Reshaping a nanobody against an HMA domain-containing protein

A tryptophan in a loop near the C-terminus was the most distinctive residue of the site studied here. It belonged to the target, an HMA domain-containing protein from a Verrucomicrobiota bacterium, and the binder was a nanobody of 119 residues.

Target sequence: MKRTLFSIAVLLAFALAGCRREDVRTLTLELPGISPQETNKISAALSPYSGVKKDSFRWDFARGTLTLAYDSMQIAGANIRMAIEETGVRVVWPKKTEKRAGH

Starting nanobody: QVQLQESGGGLVQAGGSLRLSCAASGSVSSIEIAGWYRQAPGKLRELVAAISNKGRTLYADSVKGRFTISRDNAKNTVYLQMNSLKAEDTAVYYCNALIREGGGNKDYWGQGTQVTVSS

Computed backbone of the complex, before any changes:
Amino acid sequence: MKRTLFSIAVLLAFALAGCRREDVRTLTLELPGISPQETNKISAALSPYSGVKKDSFRWDFARGTLTLAYDSMQIAGANIRMAIEETGVRVVWPKKTEKRAGH
Amino acid sequence: QVQLQESGGGLVQAGGSLRLSCAASGSVSSIEIAGWYRQAPGKLRELVAAISNKGRTLYADSVKGRFTISRDNAKNTVYLQMNSLKAEDTAVYYCNALIREGGGNKDYWGQGTQVTVSS
């Protein structure tokens, strides 16, 4: 499509706007007991966040996980987690208890 | 279109307190989620605290019970009250806000403010 060669104009715009770049990261969230019926609720909650790559969603209902890509220059992972939690879906952040084994 | 301005950092003795402020200015319709991150020399940036537009909060385990995040929606300002400060809290603290704009939401970062805790 049109993403083939915007190199000159896009680079100049980023230089003028303070070097606006992507920093794409992958996030895997544990959503215990998540069902296929709840995927639309989560997708709708994340739709306002243009930094979330909605085409990247990978659901694993057997493990109860969602894996997604996001641009950390547009949204932080904590914001994604909170947005999902605001729908009422429980999100488990991996391994705090293992990192704090004596607790 | 939006700028985040942090303030309130500085040098403080262990056991002391600081209050960080982050004011959003410009074309702000609403702050959807805001937070504080910190980065110490030689370490990765880490979450400290986050707060949603409905008041839900999230804290890193290392600061729970000592730090409090809050927000004033009328002033588009987010606060971090830092009590019982420890040497390991020494870092540059960055404000982050996901701000609703006409074309969608955008994630903004402040320039950072230095917090130094002396023993």
């Amino acid at each position: 499509m049109k993403r083939t060669l915007f190199s000159i104009a896009v680079l100049l715009a980023f230089a003028l706007a303070g070097c606006r770049r992507e920093d794409v990261r992958t996030l895997t969230l544990e959503l215990p007991g998540i069902s296929p019926q709840e995927t639309n609720k989560i997708s709708a909650a994340l739709s306002p966040y243009s930094g979330v790559k909605k085409d990247s969603f990978r659901w694993d209902f057997a493990r109860g996980t969602l894996t997604l890509a996001y641009d950390s220059m547009q949204i932080a992972g904590a914001n994604i987690r909170m947005a999902i939690e605001e729908t009422g879906v429980r999100v488990v952040w991996p391994k705090k208890t293992e990192k704090r084994a004596g607790h | 279109q939006v700028q985040l301005q942090e303030s309130g950092g500085g040098l403080v003795q262990a056991g002391g307190s600081l209050r960080l402020s982050c004011a959003a200015s410009g074309s702000v319709s609403s702050i959807e989620i805001a937070g504080w991150y910190r980065q110490a020399p030689g370490k990765l940036r880490e979450l400290v605290a986050a707060i949603s537009n409905k008041g839900r909060t999230l804290y890193a385990d290392s600061v729970k019970g000592r730090f409090t995040i809050s927000r004033d929606n009328a002033k588009n300002t987010v606060y971090l009250q830092m009590n019982s400060l420890k040497a390991e809290d020494t870092a540059v603290y960055y404000c982050n806000a996901l701000i609703r704009e006409g074309g969608g939401n955008k994630d903004y970062w402040g320039q950072g403010t230095q917090v130094t805790v002396s023993s």

Every structure and outcome below came from computational prediction, and none was confirmed by experiment. Each round made replacements in the current lead, the best binder so far. At first this was the starting nanobody, which could not be placed reliably on the target. Numbering runs sequentially along each chain and follows no antibody scheme.

In round 1, the interaction made by the Asn96Ser + Asn105Leu variant was predicted to lose strength against the current lead. Both replacements removed amide side chains from CDR3, the third binding loop. Neither design had a dependable pose, so contacts could not explain the loss.

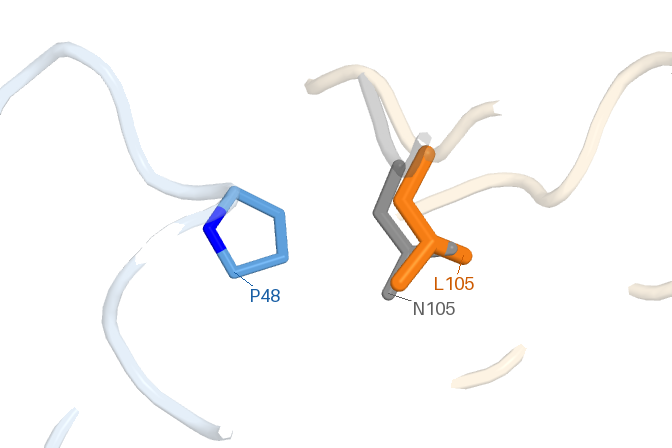
Asn105Leu is shown with target Pro48, the old binder laid onto the new pose, with the old side chain gray, the new one orange and the target blue. Each close-up shows one of several predicted models, with close polar atoms joined by dashes; some don't hold up in repeat predictions, and the text doesn't count them.

In round 2, the complex with the binder bearing Val28Ile + Leu58Arg + Leu98Asp + Asn105Ala was modelled as looser than with the current lead. The replacements spanned all three binding loops and exchanged two leucines for charged residues. The placement remained uncertain, and the starting nanobody was kept.

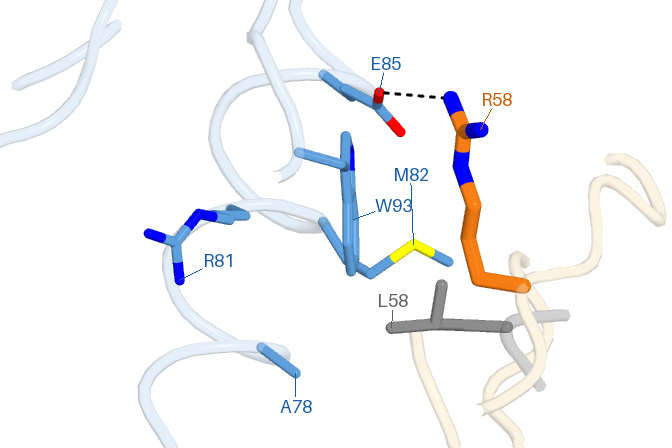
Leu58Arg is shown with target Ala78, Arg81, Met82, Glu85 and Trp93.

Carrying Leu58Arg + Asn105Ala + Asp107Met, the binder of round 3 was expected to attach far more firmly, and it became the current lead. A well-defined pose emerged. In CDR2, Arg58 lay against target Met82 and Trp93. In CDR3, Ala105 rested on target Tyr49, while Met107 lay along target Gln74, Ile75 and Ala76, its backbone hydrogen-bonded to that of Gln74.

Arginine can lay its long stem and flat tip against nonpolar groups, and methionine is easier to bury than aspartate. Since Leu58Arg and Asn105Ala had also appeared in round 2, the difference lay in adding Asp107Met, leaving out Val28Ile and Leu98Asp, or both.

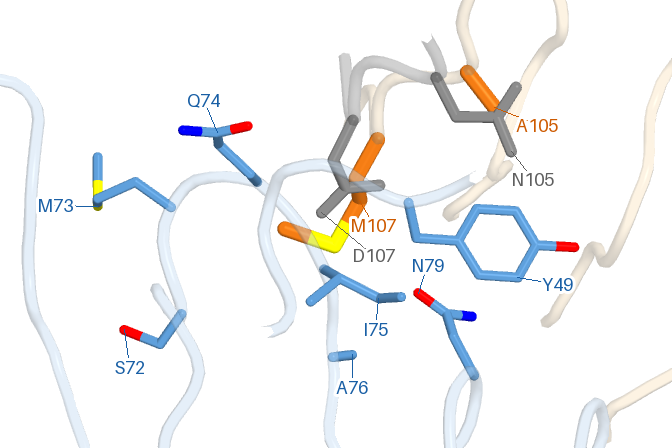
Asp107Met and Asn105Ala are shown with target Tyr49, Gln74, Ile75 and Ala76.

In round 4, the Ala50Leu + Arg58Lys + Asn96Tyr variant lost much of the current lead's predicted binding strength and had no reliable pose. Binder Ala50 in CDR2 had sat against target Met82, and binder Asn96 had grazed target Asn79. Larger side chains may have crowded these spots, while lysine lacked the flat tip that arginine could offer target Trp93.

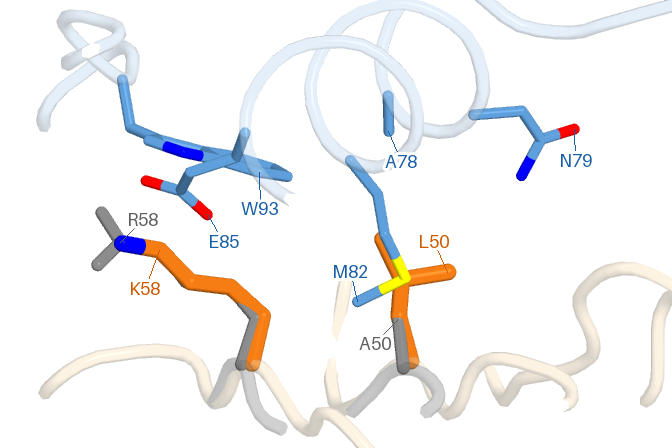
Arg58Lys and Ala50Leu are shown with target Met82, Glu85 and Trp93.

In round 5, the complex with Arg56Val + Arg58Ile + Asn96Leu + Leu98Phe was computed to be far looser, and its geometry was uncertain. Binder Arg56 in CDR2 had formed a salt bridge with target Glu86, which valine could not supply. Binder Leu98 in CDR3 had fitted among target Tyr49, Ile75 and Asn79, where a ring may have been too bulky.

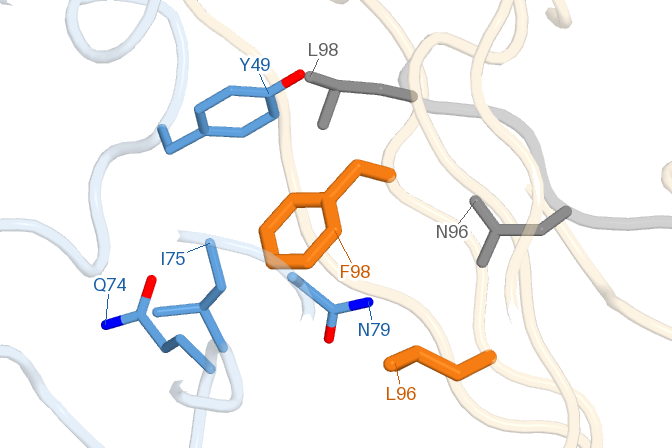
Leu98Phe and Asn96Leu are shown with target Tyr49, Gln74, Ile75 and Asn79.

With Ser52Thr + Asn96His + Leu98Ile, the binder of round 6 was predicted to attach less firmly. Thr52 in CDR2 kept serine's hydrogen bond to target Glu86, Ile98 kept leucine's neighbours, and His96 hydrogen-bonded to target Asn79. Binder Ala105 also gained backbone bonds with target Pro48 and Ser50. However, binder Arg56 lost its salt bridge, and binder Ile33 and Met107 lost their packing against target Ala83 and Ala76, respectively. The new hydrogen bonds apparently did not repay these losses.

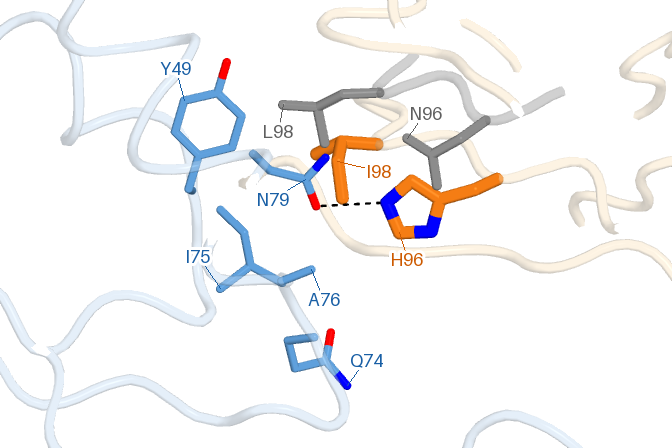
Leu98Ile and Asn96His are shown with target Tyr49, Ile75 and Asn79.

In round 7, the interaction made by the Ala50Phe + Lys54Leu variant was modelled as far weaker, with no trustworthy pose. Phenylalanine may not have fitted where alanine had met target Met82. Leucine also removed a positive charge from CDR2, where Lys54 had lain against the acidic target Glu86.

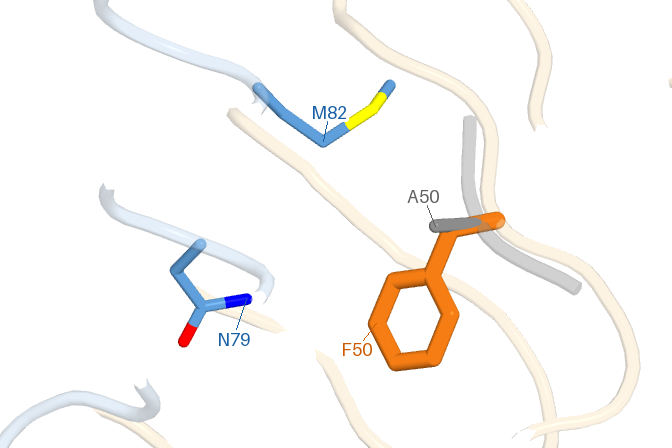
Ala50Phe is shown with target Asn79 and Met82.

In round 8, the complex with the binder bearing Glu32Arg + Arg58Lys + Leu98Trp was predicted to be much looser. Binder Glu32 in CDR1 had only brushed target Tyr49, whereas Leu98 had packed against it. Crowding by tryptophan was plausible, but without a settled pose it could not be separated from the charge reversal or the loss of binder Arg58.

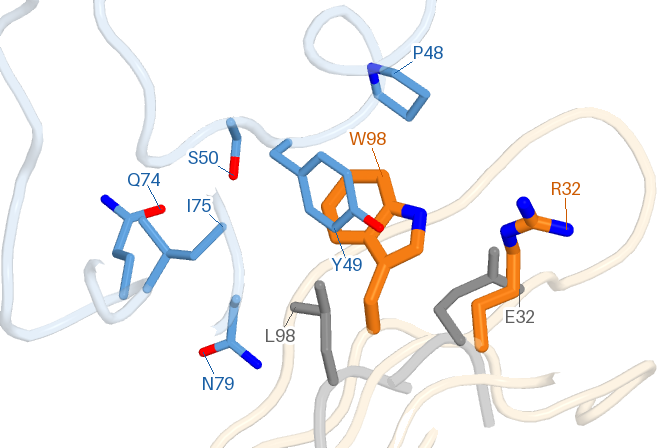
Leu98Trp and Glu32Arg are shown with target Pro48, Tyr49, Ile75 and Asn79.

Carrying Ile33Thr + Arg58Val + Arg100Gln + Met107Gln, the binder of round 9 was expected to attach far less firmly. Thr33 in CDR1 lost isoleucine's contact with target Ala83, Val58 kept target Trp93 but lost Met82, and Gln100 gave up a light touch on target Pro48. Target Met82 now met binder Ser52 in place of Ala50. Binder Gln107 added hydrogen bonds to the backbone of target Ser72 and Ala76, and binder Glu32 bonded to target Tyr49. Again, polar gains seemed a poor trade for nonpolar packing.

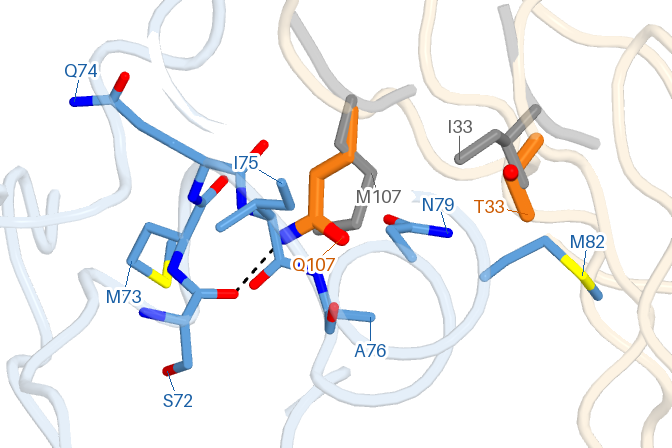
Met107Gln and Ile33Thr are shown with target Ser72, Gln74, Ala76, Asn79 and Met82.

In round 10, the Glu32Ile + Arg56Pro + Leu98Asp variant lost a great deal of predicted binding strength. Ile32 still only brushed target Tyr49, while Pro56 gave up the salt bridge to target Glu86 and scarcely reached Met82. Asp98 hydrogen-bonded to target Asn79 but left Ile75, and binder Met107 lost its backbone bond with target Gln74. Partly burying a carboxylate probably added to the cost, since charged groups shed water reluctantly.

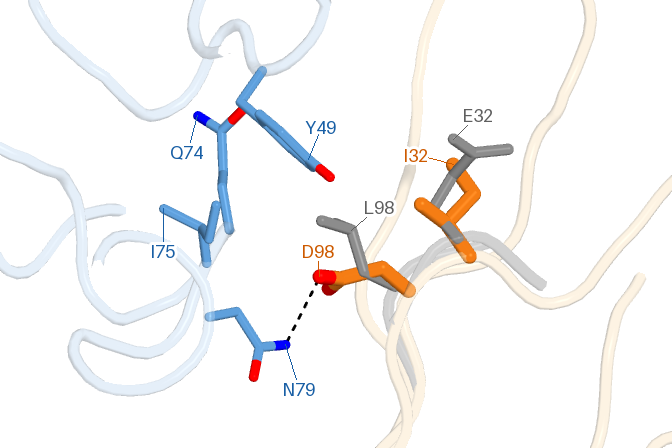
Leu98Asp and Glu32Ile are shown with target Tyr49, Gln74, Ile75 and Asn79.

In round 11, the complex with Arg58Lys + Leu98Tyr was computed to be far looser, and no clear pose formed. This fitted the idea that the space beside target Tyr49 and Ile75 was too small for a ring, although every aromatic tried there so far had come with a replacement of binder Arg58.

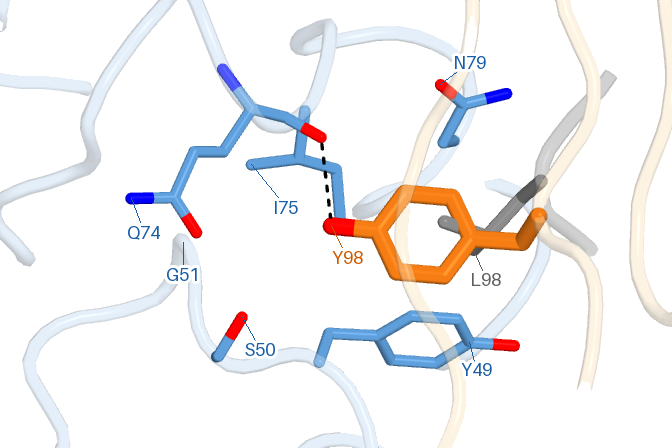
Leu98Tyr is shown with target Tyr49, Gln74, Ile75 and Asn79.

With Arg58Lys + Met107Asp, the binder of round 12 was predicted to attach much less firmly, and its pose shifted. Lys58 formed a salt bridge with target Glu85 and kept Trp93 but left Met82. Asp107 retained the backbone bond with target Gln74 and hydrogen-bonded to target Asn79 and the Ala76 backbone. Binder Asn96 also bonded to target Asn79. These additions presumably failed to offset the lost packing and a charge placed beside the nonpolar target Ile75.

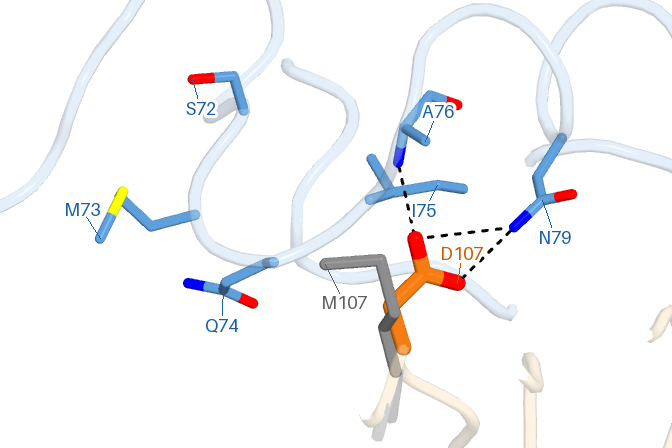
Met107Asp is shown with target Gln74, Ile75, Ala76 and Asn79.

In round 13, the interaction made by the Ile33Tyr + Ser52Tyr + Leu98Phe variant was modelled as far weaker, and the binder could not be placed with confidence. Its Ile33 had packed against target Asn79, Met82 and Ala83, and its Ser52 had bonded to target Glu86. Three new rings probably demanded more room than this close approach to the target helix allowed.

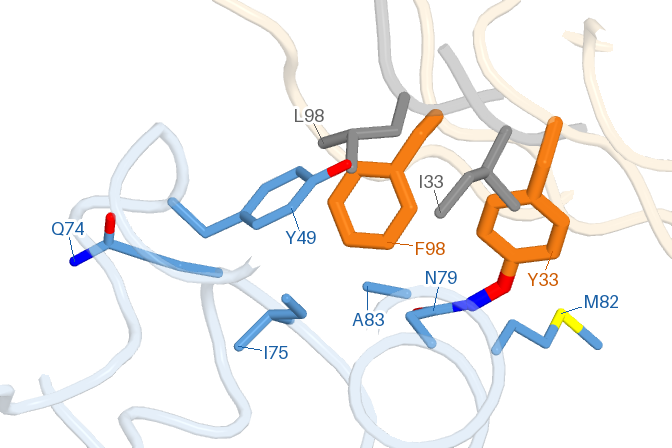
Leu98Phe and Ile33Tyr are shown with target Tyr49, Ile75, Asn79, Met82 and Ala83.

In round 14, the complex with Ile33His + Ser52Arg + Asn96Thr + Met107His was predicted to be far looser. Histidines replaced nonpolar side chains that had met target Met82 and Ile75, and a long arginine replaced the small serine beside target Glu86. Poor fit may have outweighed any charge attraction, but there was no dependable pose to check.

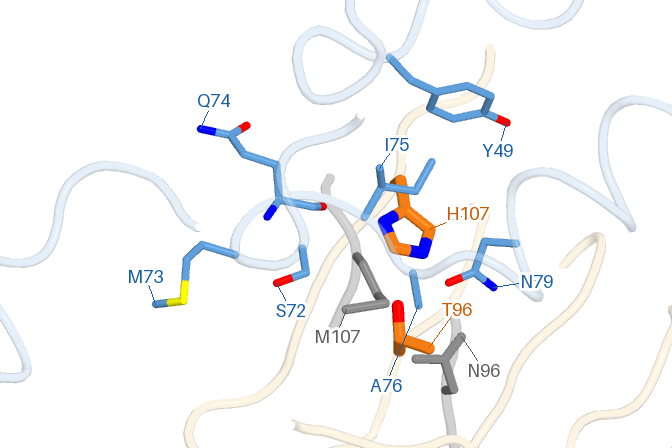
Met107His and Asn96Thr are shown with target Gln74, Ile75, Ala76 and Asn79.

Carrying Ile33Tyr + Ile51Trp + Met107Asp, the binder of round 15 was expected to attach far less firmly, and its placement was unresolved. Binder Ile51 in CDR2 had only skimmed target Met82, so contacts said little about it. The other replacements repeated earlier suspects, a ring against the target helix and a charge beside target Ile75.

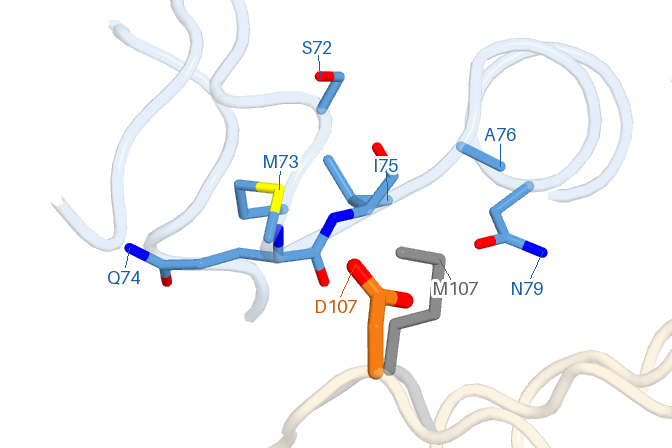
Met107Asp is shown with target Gln74, Ile75 and Ala76, the variant laid onto the earlier design's pose.

In round 16, the Lys54Leu + Arg56Lys + Arg100Thr variant lost predicted strength against the current lead, still the design from round 3. Leu54 gained a hydrogen bond from its backbone to target Glu86, while Thr100 made no lasting contact. Lys56 stayed against target Glu85 but lost Met82 and the Glu86 salt bridge, suggesting that positive charge alone could not stand in for arginine.

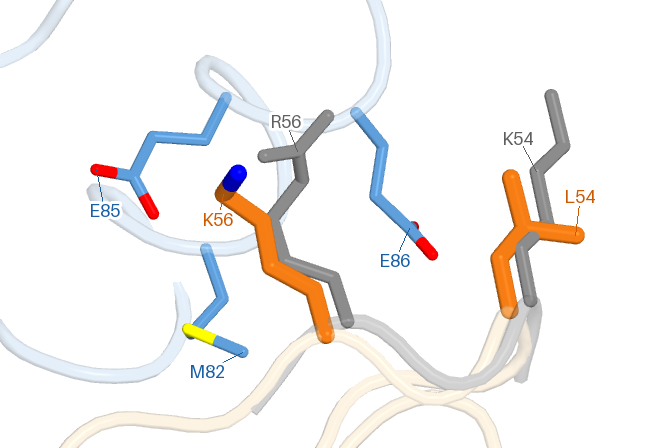
Arg56Lys and Lys54Leu are shown with target Met82, Glu85 and Glu86.

In round 17, the complex with the binder bearing Ile33Val + Lys54Arg + Leu98Asn + Lys106Arg was computed to be tighter, and this design became the current lead. Asn98 stayed against target Tyr49 and hydrogen-bonded to target Asn79 and the Gln74 backbone. The smaller Val33 left target Ala83 but bonded through its backbone to target Tyr49. Arg54 remained against target Glu86, and binder Arg106 was peripheral.

Elsewhere, binder Asn96 bonded to target Asn79 and binder Ala105 paired its backbone with target Pro48 and Ser50, although binder Met107 left target Ala76. Asparagine is close to leucine in size and, unlike aspartate, can satisfy polar partners without burying a charge. That may have helped, but the four replacements shared the credit.

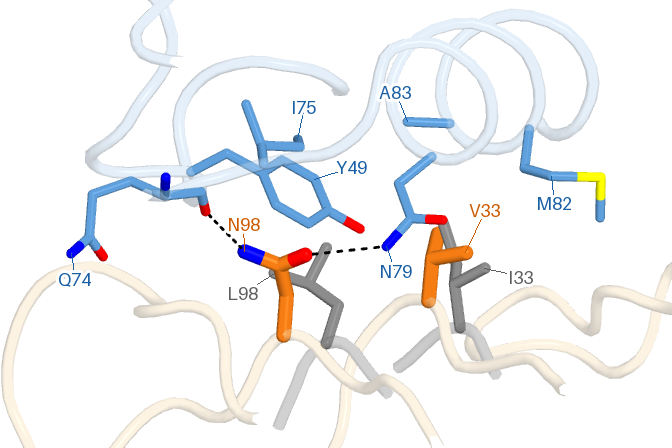
Leu98Asn and Ile33Val are shown with target Tyr49, Gln74, Asn79 and Met82.

With Ala50Gln + Ala105Asn + Arg106Tyr + Met107Gln, the binder of round 18 was predicted to attach far less firmly and had no convincing pose. The two alanines had sat against target Met82 and Tyr49, and the methionine along target Met73, Gln74 and Ile75. Polar amides probably disturbed this close packing, while the tyrosine's part was unclear.

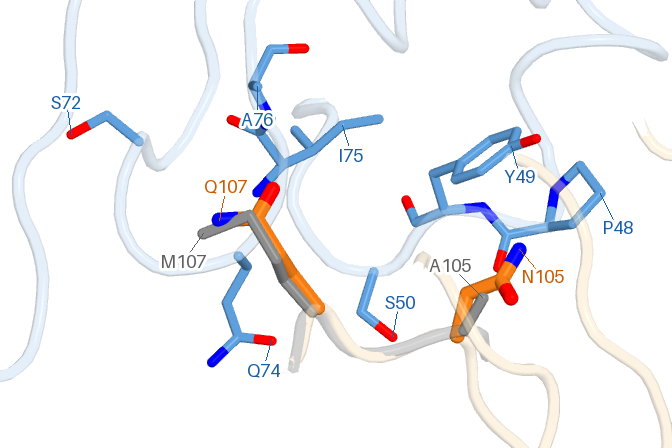
Met107Gln and Ala105Asn are shown with target Pro48, Tyr49, Ser50, Gln74 and Ile75, the variant laid onto the earlier design's pose.

In round 19, the interaction made by the Asn53Arg + Arg56His variant was predicted to gain strength over the current lead, and both replacements were kept. Binder Arg56 had by then been lying against target Glu85 and bonding to its backbone, without the earlier salt bridge. His56 also touched and hydrogen-bonded to target Glu85 and added packing against Met82, while the backbone of binder Arg54 bonded to target Glu86. The compact ring may have fitted better. Arg53 in CDR2, like the asparagine before it, only grazed target Glu86, though its charge could have helped from a distance.

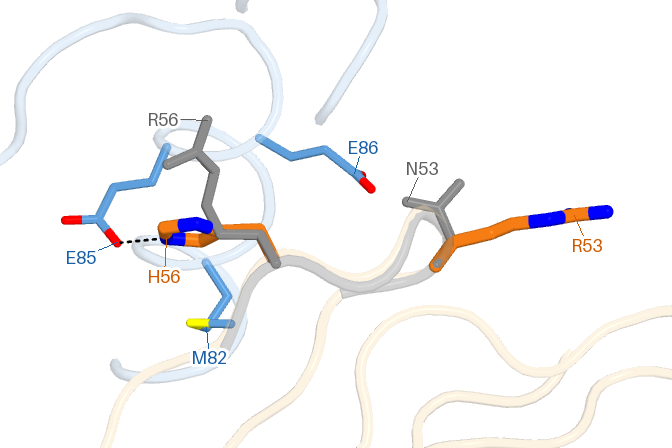
Arg56His and Asn53Arg are shown with target Met82, Glu85 and Glu86.

The design from round 19 was the best overall, with a confidently modelled interface and far stronger predicted binding than the starting nanobody. It carried Ile33Val + Asn53Arg + Lys54Arg + Arg56His + Leu58Arg + Leu98Asn + Asn105Ala + Lys106Arg + Asp107Met.

Final nanobody: QVQLQESGGGLVQAGGSLRLSCAASGSVSSIEVAGWYRQAPGKLRELVAAISRRGHTRYADSVKGRFTISRDNAKNTVYLQMNSLKAEDTAVYYCNANIREGGGARMYWGQGTQVTVSS

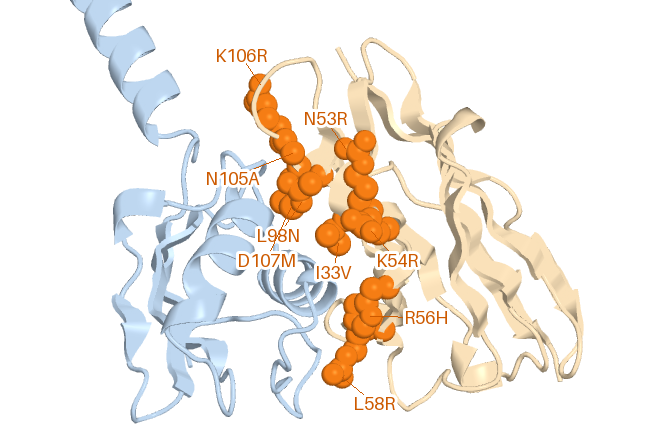
The whole final complex is shown with the target pale blue, the binder pale orange and the side chains that differ from the start as orange spheres.

Along the target helix, the predictions favored compact binder residues: valine or isoleucine at 33 and alanine at 50 against target Met82, and serine at 52 bonding to target Glu86. Around these, they favored basic residues at binder positions 53 and 54 near target Glu86, histidine at 56 against target Met82 and Glu85, and arginine at 58, which spanned target Met82 and Trp93 and finally formed a salt bridge with Glu85. In CDR3, they favored asparagines at 96 and 98 bonding to target Asn79, alanine at 105 against target Tyr49, and methionine at 107 along target Met73 to Ile75, the last two also pairing their backbones with the target's.

Because replacements always came in groups, each preference remained an inference. The predictions disfavored bulk at binder positions 33, 50 and 52, rings or a negative charge at 98, polar or charged side chains at 107, and giving up arginine at 58, even for lysine. Overall, they favored added hydrogen bonds when the close fit around them was largely preserved.